Q: The surface in question is a helical face of a nuclease from Thalassospira (the sequence may be one domain of it), where positively charged side chains border a patch of oily and small polar ones. A nanobody covers it. Residues are numbered sequentially along each chain as shown, not by an antibody scheme.
Target nuclease: MNKGVRRSNPEEIIHRSVVQYLNCVLPAGVIFFHPANGGVRSKAEGGIFKALGVKAGTPDLVFILPGGRTAFAEIKGPNGSLSKTQKMFRDDALALGCAWVEVRSIDDMKDALTEWGILQ
Starting nanobody: QVQLVETGGGLVQAGGSLRLSCAASGNVDDDWLMGWFRQAPGKQRELVAAILIVGTPVYADSVKGRFTISRDNTKGSVYLQMNSLKPEDTAVYYCAAQEDTLGGNPEWYWGRGTQVTVSS

Modelled complex:
């Protein structure tokens, strides 16, 4: 089997496929990126990342859309659920007028892009 | 270095069928994106169909149900079966490949393109 695919968990596979999809369909002028939050390896490492501004609950993908609009996508495997910090981030982002979506498939991402006016 | 060569384009009457083939030279891994884009005169290049990680196919809405993408990983080839062709499908069709991201911006590889013309 594919060495990378075989060793990845289902959520990582969905994440990688969504990035591949976005690279295929996003029009010019849309920016997206994955915040490099990394897993906490030790208490000391976690403290350094927090001091540098890493925020718990930040979604897997951040979008900068035309007009300066901000949108977020949280990638979840088939049985994944939102953590407390992810729910808090979602609620705060929505209150600020950002878009926020949970994505479990390519179709979920396509639907979100359509709702955001990026795809027809 | 990866080189992509398209074959199978041509002139066909509306309602007809064509099959495009794309052969890759070089090391194209199974988890690379491979697919087809097209560009009609005066329009931007757009996704037609792609095969993503784990073999997941994606299609533009305008071709869904009419076109079928397939991939032969043993040959490093990707195919596009185009049925029920319409004059709107007239374009130069490009094979494309993109390495799965390994810690940077992935490079796109493009074929030279093959003309598909659908007459009414």
């Amino acid at each position: 089997m594919n060495k990378g695919v075989r060793r990845s968990n289902p959520e990582e596979i969905i994440h990688r496929s969504v990035v591949q999809y976005l690279n295929c369909v996003l029009p010019a002028g849309v920016i997206f990126f994955h915040p490099a939050n990394g897993g906490v390896r030790s208490k000391a490492e976690g403290g350094i990342f927090k001091a540098l501004g890493v925020k718990a609950g930040t979604p897997d993908l951040v979008f900068i859309l035309p007009g300066g609009r901000t949108a977020f996508a949280e990638i979840k495997g088939p049985n994944g659920s939102l953590s407390k910090t992810q729910k808090m981030f979602r609620d705060d982002a929505l209150a600020l007028g950002c878009a926020w979506v949970e994505v479990r498939s390519i179709d979920d991402m396509k639907d979100a892009l359509t709702e955001w006016g990026i795809l027809q | 270095q990866v080189q992509l060569v398209e074959t199978g384009g041509g002139l066909v009457q509306a309602g007809g069928s064509l099959r495009l083939s794309c052969a890759a030279s070089g090391n194209v891994d199974d988890d690379w994106l491979m697919g087809w884009f097209r560009q009609a005169p005066g329009k931007q290049r757009e996704l037609v169909a792609a095969i993503l990680i784990v073999g997941t196919p994606v299609y533009a809405d305008s071709v869904k149900g009419r076109f079928t993408i397939s991939r032969d990983n043993t040959k490093g080839s990707v195919y596009l079966q185009m049925n029920s062709l319409k004059p709107e499908d007239t374009a130069v069709y490009y094979c494309a490949a993109q390495e799965d991201t390994l810690g940077g911006n992935p490079e796109w590889y493009w074929g030279r393109g093959t003309q598909v013309t659908v007459s009414s």
What holds the two together at the outset?

A: In the model, the binder's first loop (CDR1) places Asp31 against the target's Arg16 as a salt bridge, and the backbone of Asp31 hydrogen-bonds to Gln20. Leu33 lies on Gln20 and Cys24. In the second loop (CDR2), Leu52 covers Gln20, Tyr21 and Ile106, Ile53 covers Arg16, Ser17 and Gln20, and Val54 reaches Ile13. In the third (CDR3), Gln98 and Trp108 meet Asn23, while Asp100 also pairs with Arg16. Framework residue Asp61 forms a salt bridge with Lys110. All of this, structures and outcomes alike, is computed by a prediction model; no experiment has tested it.

Q: Assume Asp30Ile + Leu52Tyr + Ile53Ser were introduced, one substitution in CDR1 and two in CDR2. Is binding to the target predicted to drop?

A: Yes, predicted to drop a long way, so the template stays as it was. Leu52 and Ile53 supplied much of the oily contact with the helices, whereas Asp30 had no steady partner. With all three changed, the model no longer settles on one way of docking. Ile53Ser trades a large oily side chain for a small polar one, which may contribute, but the three cannot be separated here.

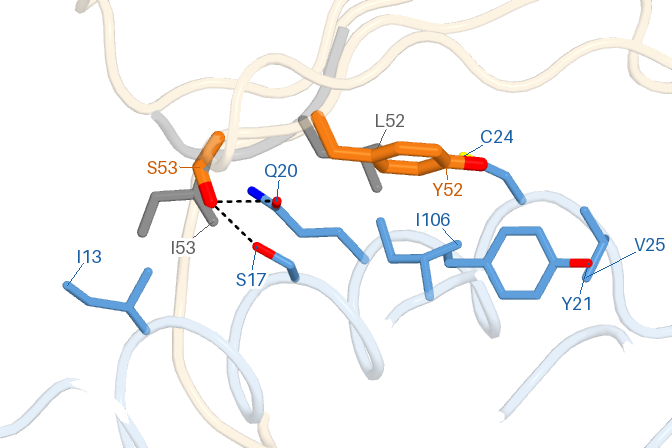
Leu52Tyr and Ile53Ser in close-up, with the old side chains gray, the new ones orange and target residues including Ser17, Gln20, Tyr21 and Ile106 blue. Throughout, dashed lines are the polar contacts of just the one model drawn; the text counts only contacts that most of the models share.

Q: Would one anticipate weaker predicted binding from the Asp31Pro variant, changed in CDR1, than from the template?

A: Yes, predicted binding is weaker, and the template is kept. Asp31 gave both a salt bridge to Arg16 and a backbone hydrogen bond to Gln20; Pro31 gives neither. Proline has no charge and no backbone N-H, so it is probably a poor stand-in for both roles. Leu52 nearby also loses its contact with Gln20 and Tyr21.

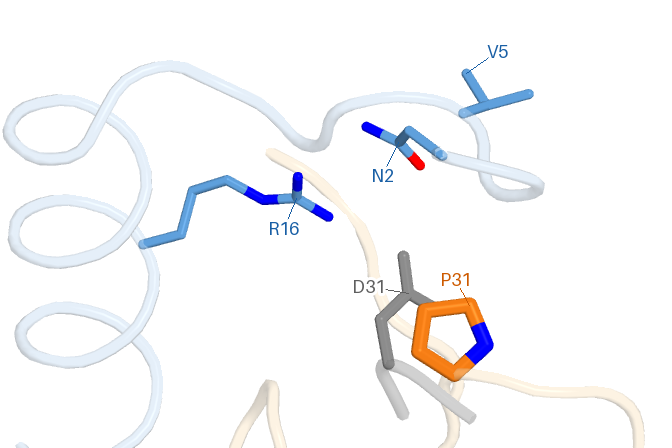
Asp31Pro in close-up, with target residues Asn2, Val5 and Arg16.

Q: Is Leu52Tyr + Val54Thr + Thr56Lys, all in CDR2, harmful or helpful?

A: Harmful, apparently: the prediction is plainly worse, and the template stands. Tyr52 still covers Gln20, Tyr21 and Ile106, as Leu52 did. Thr54 only grazes Ile13 and Ser17, where Val54 had rested firmly on Ile13, and Lys56 finds no steady partner. Val58 also lets go of Tyr21. The more polar Thr54 may suit Ile13 less well, though the blame cannot be assigned to one substitution.

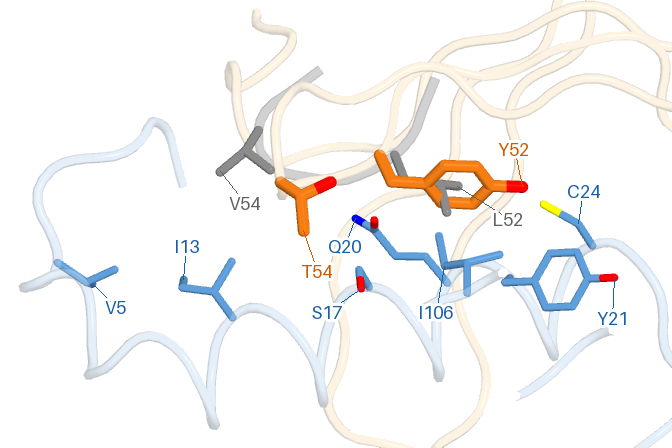
Leu52Tyr and Val54Thr in close-up, with target residues including Ile13, Ser17, Gln20, Tyr21 and Ile106.

Q: Assume Leu33Asp + Gln98Tyr + Trp108Leu were introduced, the first in CDR1 and the others in CDR3. Is binding predicted to drop?

A: Yes, predicted to drop sharply; the template is unchanged. Leu33 had lain on Gln20 and Cys24, Gln98 had hydrogen-bonded to Asn23, and Trp108 had covered Asn23. The variant has no reliable docked arrangement, so its new contacts cannot be read. Leu33Asp puts a negative charge where an oily side chain sat, a plausible but unisolated cause.

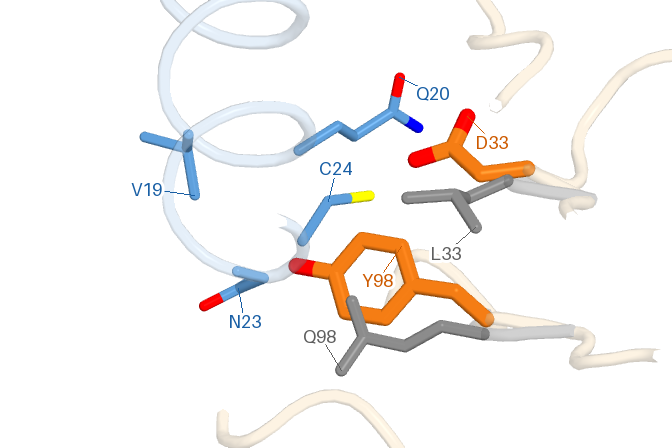
Leu33Asp and Gln98Tyr in close-up, with the variant laid onto the earlier design's pose and target residues Val19, Gln20, Asn23 and Cys24.

Q: Would one anticipate weaker predicted binding from Asp30Tyr + Leu52Phe + Val54Trp, spread over CDR1 and CDR2, than from the template?

A: Yes, predicted binding is much weaker, and the template remains. Leu52 and Val54 had rested on the helices, Val54 against Ile13, while Asp30 touched nothing steadily. Again the model finds no dependable docking. All three new side chains are large aromatics, so crowding is a fair suspicion, but only for the set.

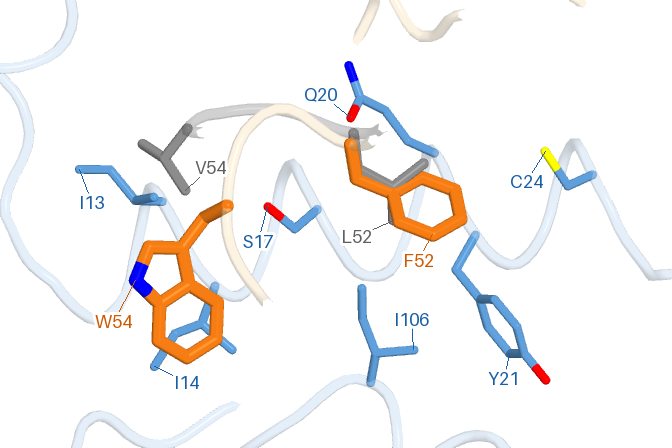
Leu52Phe and Val54Trp in close-up, with target residues including Ile13, Ser17, Gln20, Tyr21 and Ile106.

Q: Is Asn105Gly + Trp108Phe, a pair in CDR3, harmful or helpful?

A: Helpful, apparently: predicted binding improves, and this design becomes the template. Trp108 had covered Asn23 alone; Phe108 covers Asn23 and Cys24. Gly105 now grazes Asn23, where Asn105 had no steady contact. The smaller aromatic side chain may fit this spot better, though the glycine could share the credit.

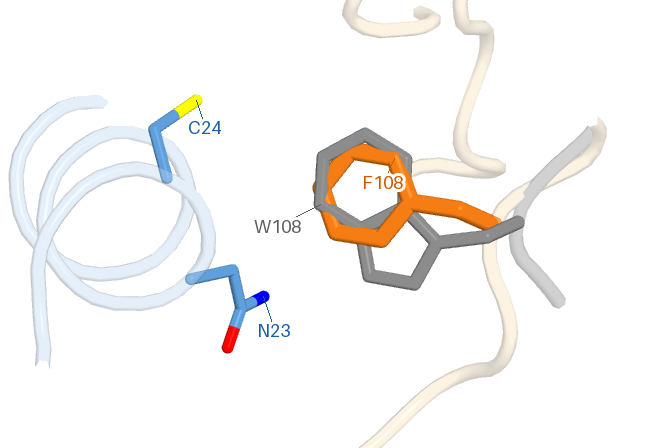
Trp108Phe in close-up, with target residues Asn23 and Cys24.

Q: Assume Leu33Ala + Thr56Ile + Gln98Leu were introduced into that new template, one substitution in each loop. Is binding predicted to drop?

A: No, it's predicted to rise, and all three carry forward. Ala33 keeps the contact with Gln20 but gives up Cys24. Ile56 lightly meets Ser17 and Ile106. Leu98 loses the hydrogen bond to Asn23 and rests on Gln20 instead. A smaller residue at 33 may leave room for the oily Leu98, but the gain belongs to the trio.

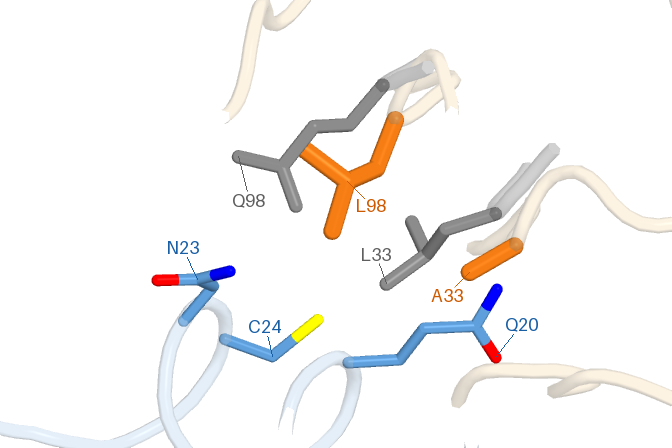
Leu33Ala and Gln98Leu in close-up, with target residues Gln20, Asn23 and Cys24.

Q: Would one anticipate weaker predicted binding from the Leu52Phe + Phe108Pro variant, changed in CDR2 and CDR3, than from the template?

A: Yes, predicted binding is far weaker, so the template stays. Phe52 keeps Leu52's contacts with Ser17, Gln20, Tyr21 and Ile106. Pro108 keeps Cys24 but loses Asn23, and the whole binder shifts, breaking the salt bridge between Asp31 and Arg16. Losing the aromatic ring at 108 is the likelier problem, though Phe52 is not cleared.

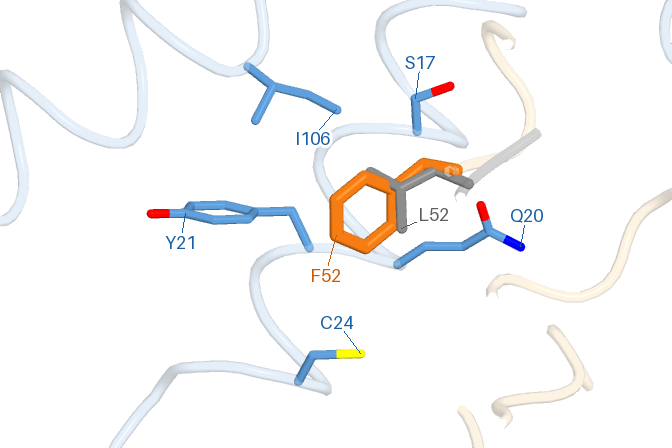
Leu52Phe in close-up, with target residues Ser17, Gln20, Tyr21, Cys24 and Ile106.

Q: Is Asp31Thr + Ile53Tyr + Phe108Tyr, one substitution per loop, harmful or helpful?

A: Neither, apparently; the prediction is about level, and the template is kept. Thr31 loses the salt bridge to Arg16 but retains the backbone hydrogen bond to Gln20. Tyr53 keeps that same kind of bond to Gln20 and adds a hydrogen bond to the target's Ser8. Tyr108 swaps its packing on Asn23 and Cys24 for a side-chain hydrogen bond to the backbone of Asn23. Gains and losses may roughly cancel.

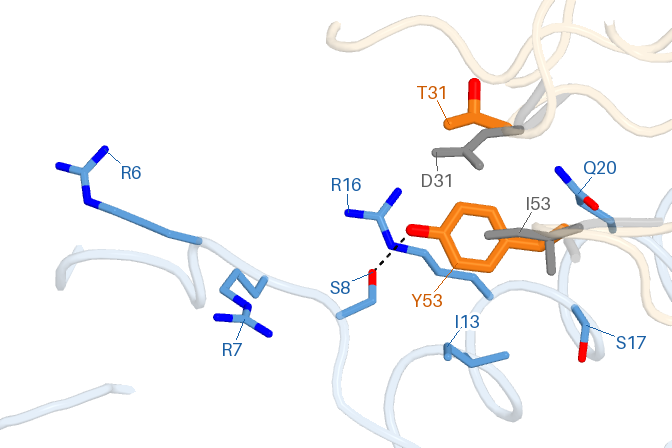
Asp31Thr and Ile53Tyr in close-up, with target residues including Ser8, Ile13, Arg16, Ser17 and Gln20.

Q: Assume Pro106Gly were introduced in CDR3. Is binding predicted to drop?

A: No, predicted to stay level, and the template keeps its proline. Pro106 had rested on Asn23; Gly106, with no side chain, has no steady contact. That contact therefore seems to contribute little by itself.

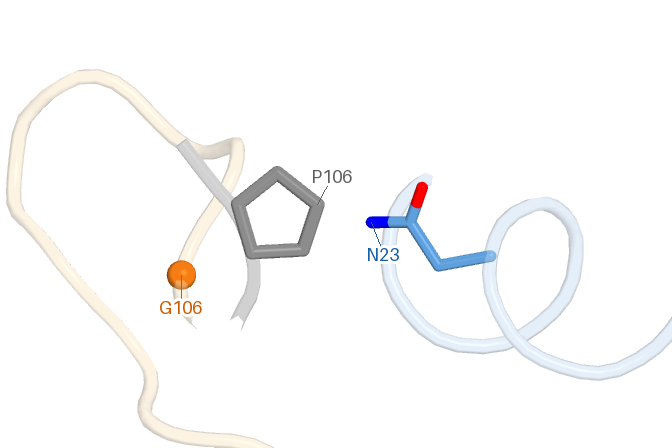
Pro106Gly in close-up, with target residue Asn23.

Q: Would one anticipate weaker predicted binding from Ile56Tyr + Pro106Thr, in CDR2 and CDR3, than from the template?

A: Yes, predicted binding is weaker; neither is adopted. Tyr56 meets Ile106 more fully than Ile56 did, but Leu47 loses Val25 and Val58 loses Ile106. Thr106 only brushes Asn23. The bulk of Tyr56 may disturb its neighbours, although Thr106 was not tested separately.

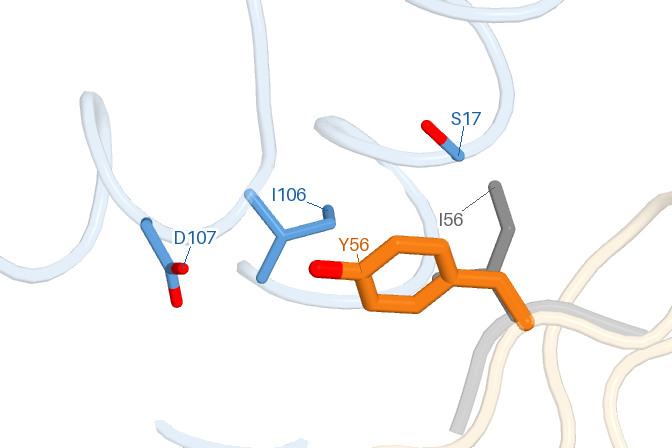
Ile56Tyr in close-up, with target residues Ser17, Ile106 and Asp107.

Q: Is Val54Gly, a single substitution in CDR2, harmful or helpful?

A: Helpful, apparently: binding is predicted to improve, and Gly54 joins the template. Yet Val54 had rested on Ile13, and Gly54 hardly reaches it. The contacts don't explain the gain; they suggest only that the valine's grip on Ile13 was not needed.

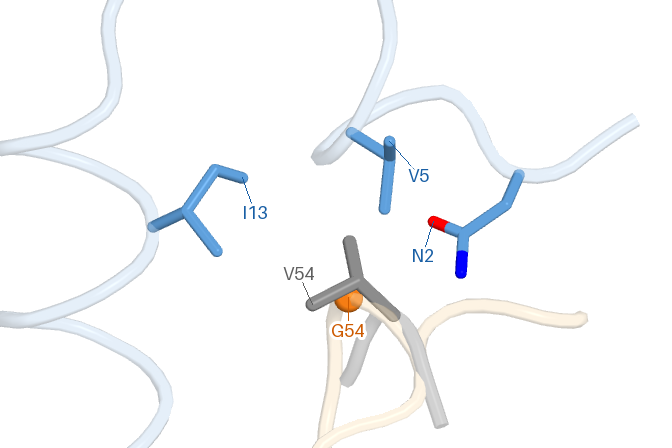
Val54Gly in close-up, with target residues Asn2, Val5 and Ile13.

Q: Assume Ala33Thr were introduced into this template, in CDR1. Is binding predicted to drop?

A: Yes, predicted to drop, so Ala33 stays. Thr33 gains a hydrogen bond to Gln20, and Leu52 now reaches Gln20 and Tyr21, but Leu98 loses its place on Gln20. The larger, more polar threonine may cost more in that oily contact than its hydrogen bond returns.

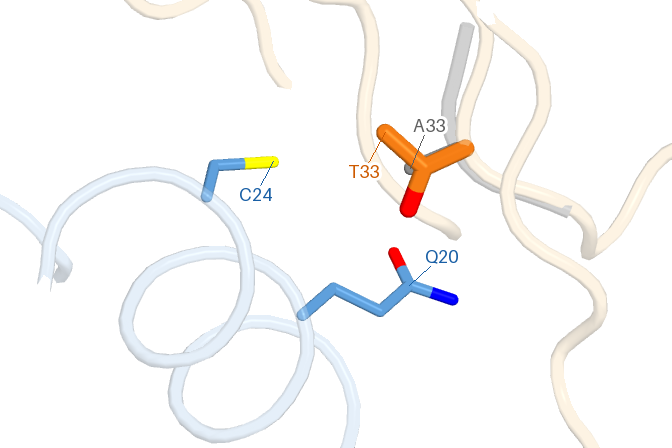
Ala33Thr in close-up, with target residues Gln20 and Cys24.

Q: Would one anticipate weaker predicted binding from Pro57Ile + Pro106Gly + Glu107Ile, one in CDR2 and two in CDR3, than from the template?

A: No, predicted binding is comparable, and the template is unchanged. Positions 57 and 107 have no steady target contact before or after. Gly106 touches Asn23 only lightly, while neighbouring Gly104 gains a backbone hydrogen bond to Asn23. As before, losing the proline's side chain seems tolerable.

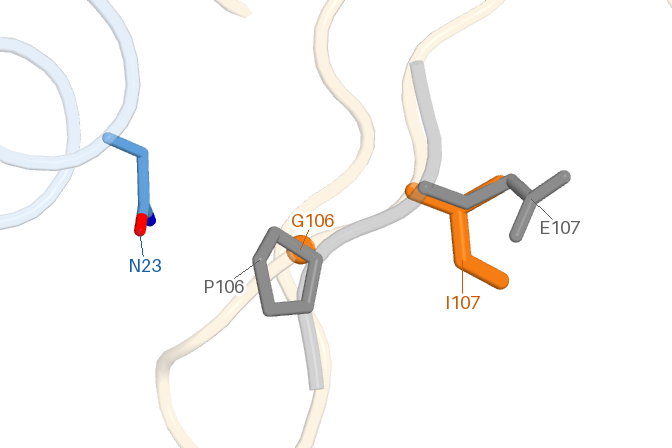
Pro106Gly and Glu107Ile in close-up, with target residue Asn23.

Q: Is Asp30Ile, now alone in CDR1, harmful or helpful?

A: Neither, apparently; predicted binding is about the same, and Asp30 is kept. Neither side chain holds a steady contact, which fits the flat result, although Phe108 loses its contact with Asn23.

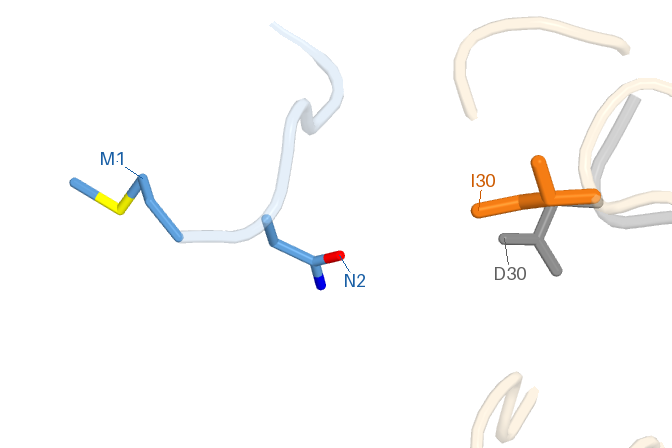
Asp30Ile in close-up, with target residues Met1 and Asn2.

Q: Assume Leu52Asp + Ile53Thr + Tyr59Lys were introduced, all in CDR2. Is binding predicted to drop?

A: Yes, predicted to drop heavily; the template stands. Leu52 had covered Ser17 and Ile106, Ile53 had spanned Ile13 to Gln20, and Tyr59 had skimmed Lys110. The variant has no trustworthy docked position. A charged Asp52 is probably a poor match for Ile106, and Lys59 would bring positive charge towards Lys110, but the effects are not separable.

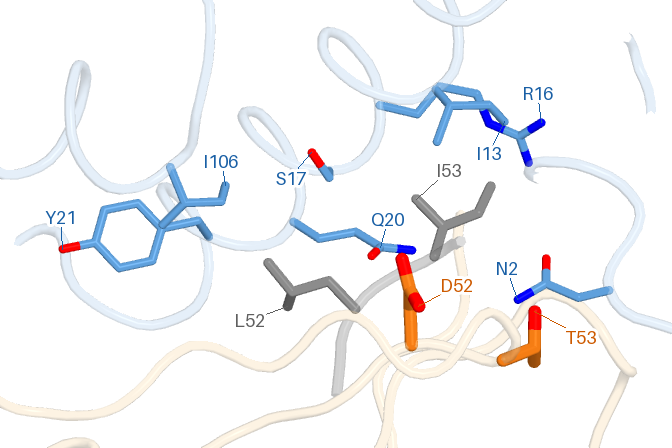
Leu52Asp and Ile53Thr in close-up, with the variant laid onto the earlier design's pose and target residues including Ile13, Arg16, Ser17, Gln20 and Ile106.

Q: Would one anticipate weaker predicted binding from Asp31Ser + Trp32Tyr + Gly55Ala, across CDR1 and CDR2, than from the template?

A: No, predicted binding is comparable, and the template is retained. Ser31 loses the salt bridge to Arg16 but keeps the backbone hydrogen bond to Gln20. Tyr32 lightly touches Lys3 as well as Gln20, and position 55 stays out of contact. The Arg16 salt bridge may be dispensable while the backbone bond survives.

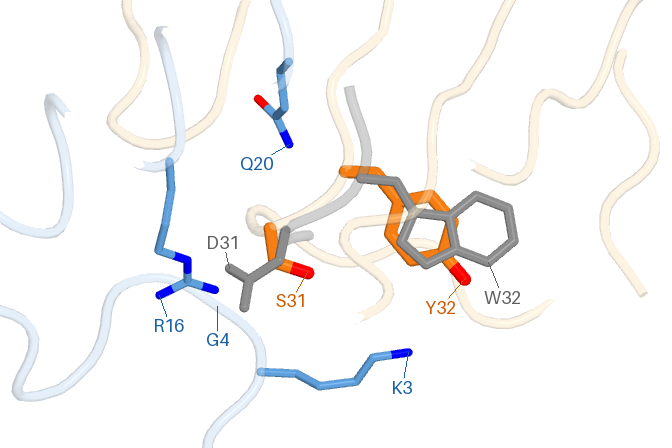
Asp31Ser and Trp32Tyr in close-up, with target residues Lys3, Gly4, Arg16 and Gln20.

Q: Which design finishes best?

A: The one carrying Leu33Ala, Val54Gly, Thr56Ile, Gln98Leu, Asn105Gly and Trp108Phe, predicted to bind far better than the starting nanobody.
Final nanobody: QVQLVETGGGLVQAGGSLRLSCAASGNVDDDWAMGWFRQAPGKQRELVAAILIGGIPVYADSVKGRFTISRDNTKGSVYLQMNSLKPEDTAVYYCAALEDTLGGGPEFYWGRGTQVTVSS

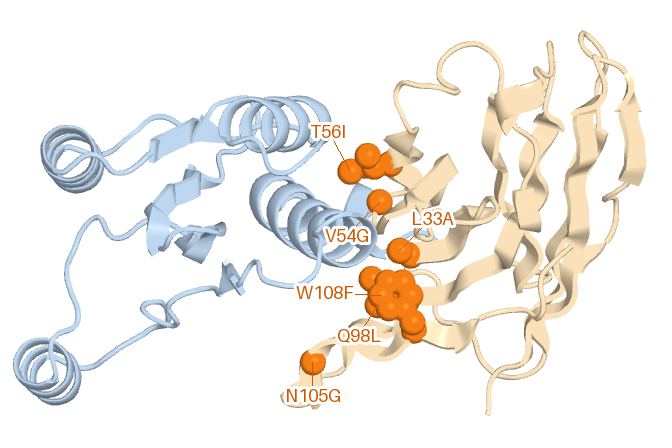
The whole final complex, with the target pale blue, the binder pale orange and the side chains that differ from the start shown as orange spheres.

Q: What, then, does this target want from a binder?

A: The predictions favor an oily centre with a few polar anchors. At 52, leucine is the safest choice: tyrosine, phenylalanine and aspartate appear only in losing combinations, though never alone. At 53, a large side chain resting on Ile13, Arg16 and Ser17 looks suitable; isoleucine serves, tyrosine is tolerated in company, and the sets with serine or threonine fail. At 108, an aromatic ring beside Asn23 and Cys24 is favored, with phenylalanine preferred and tyrosine possibly acceptable.

Position 33 favors small alanine over threonine when Leu98 is next to it, and 54 favors glycine over valine. Isoleucine at 56 and leucine at 98 arrived in a winning group, so their separate worth is uncertain. At 31, keep the backbone hydrogen bond to Gln20 and avoid proline; aspartate adds a salt bridge to Arg16, but serine and threonine hold level in combinations. Positions 30 and 106 look forgiving, at least for Asp30Ile and Pro106Gly. Phe37 and Leu47 on Cys24, Val58 on Tyr21 and Ile106, and Asp61 paired with Lys110 complete the modelled interface; they were never varied, so keeping them is the cautious choice.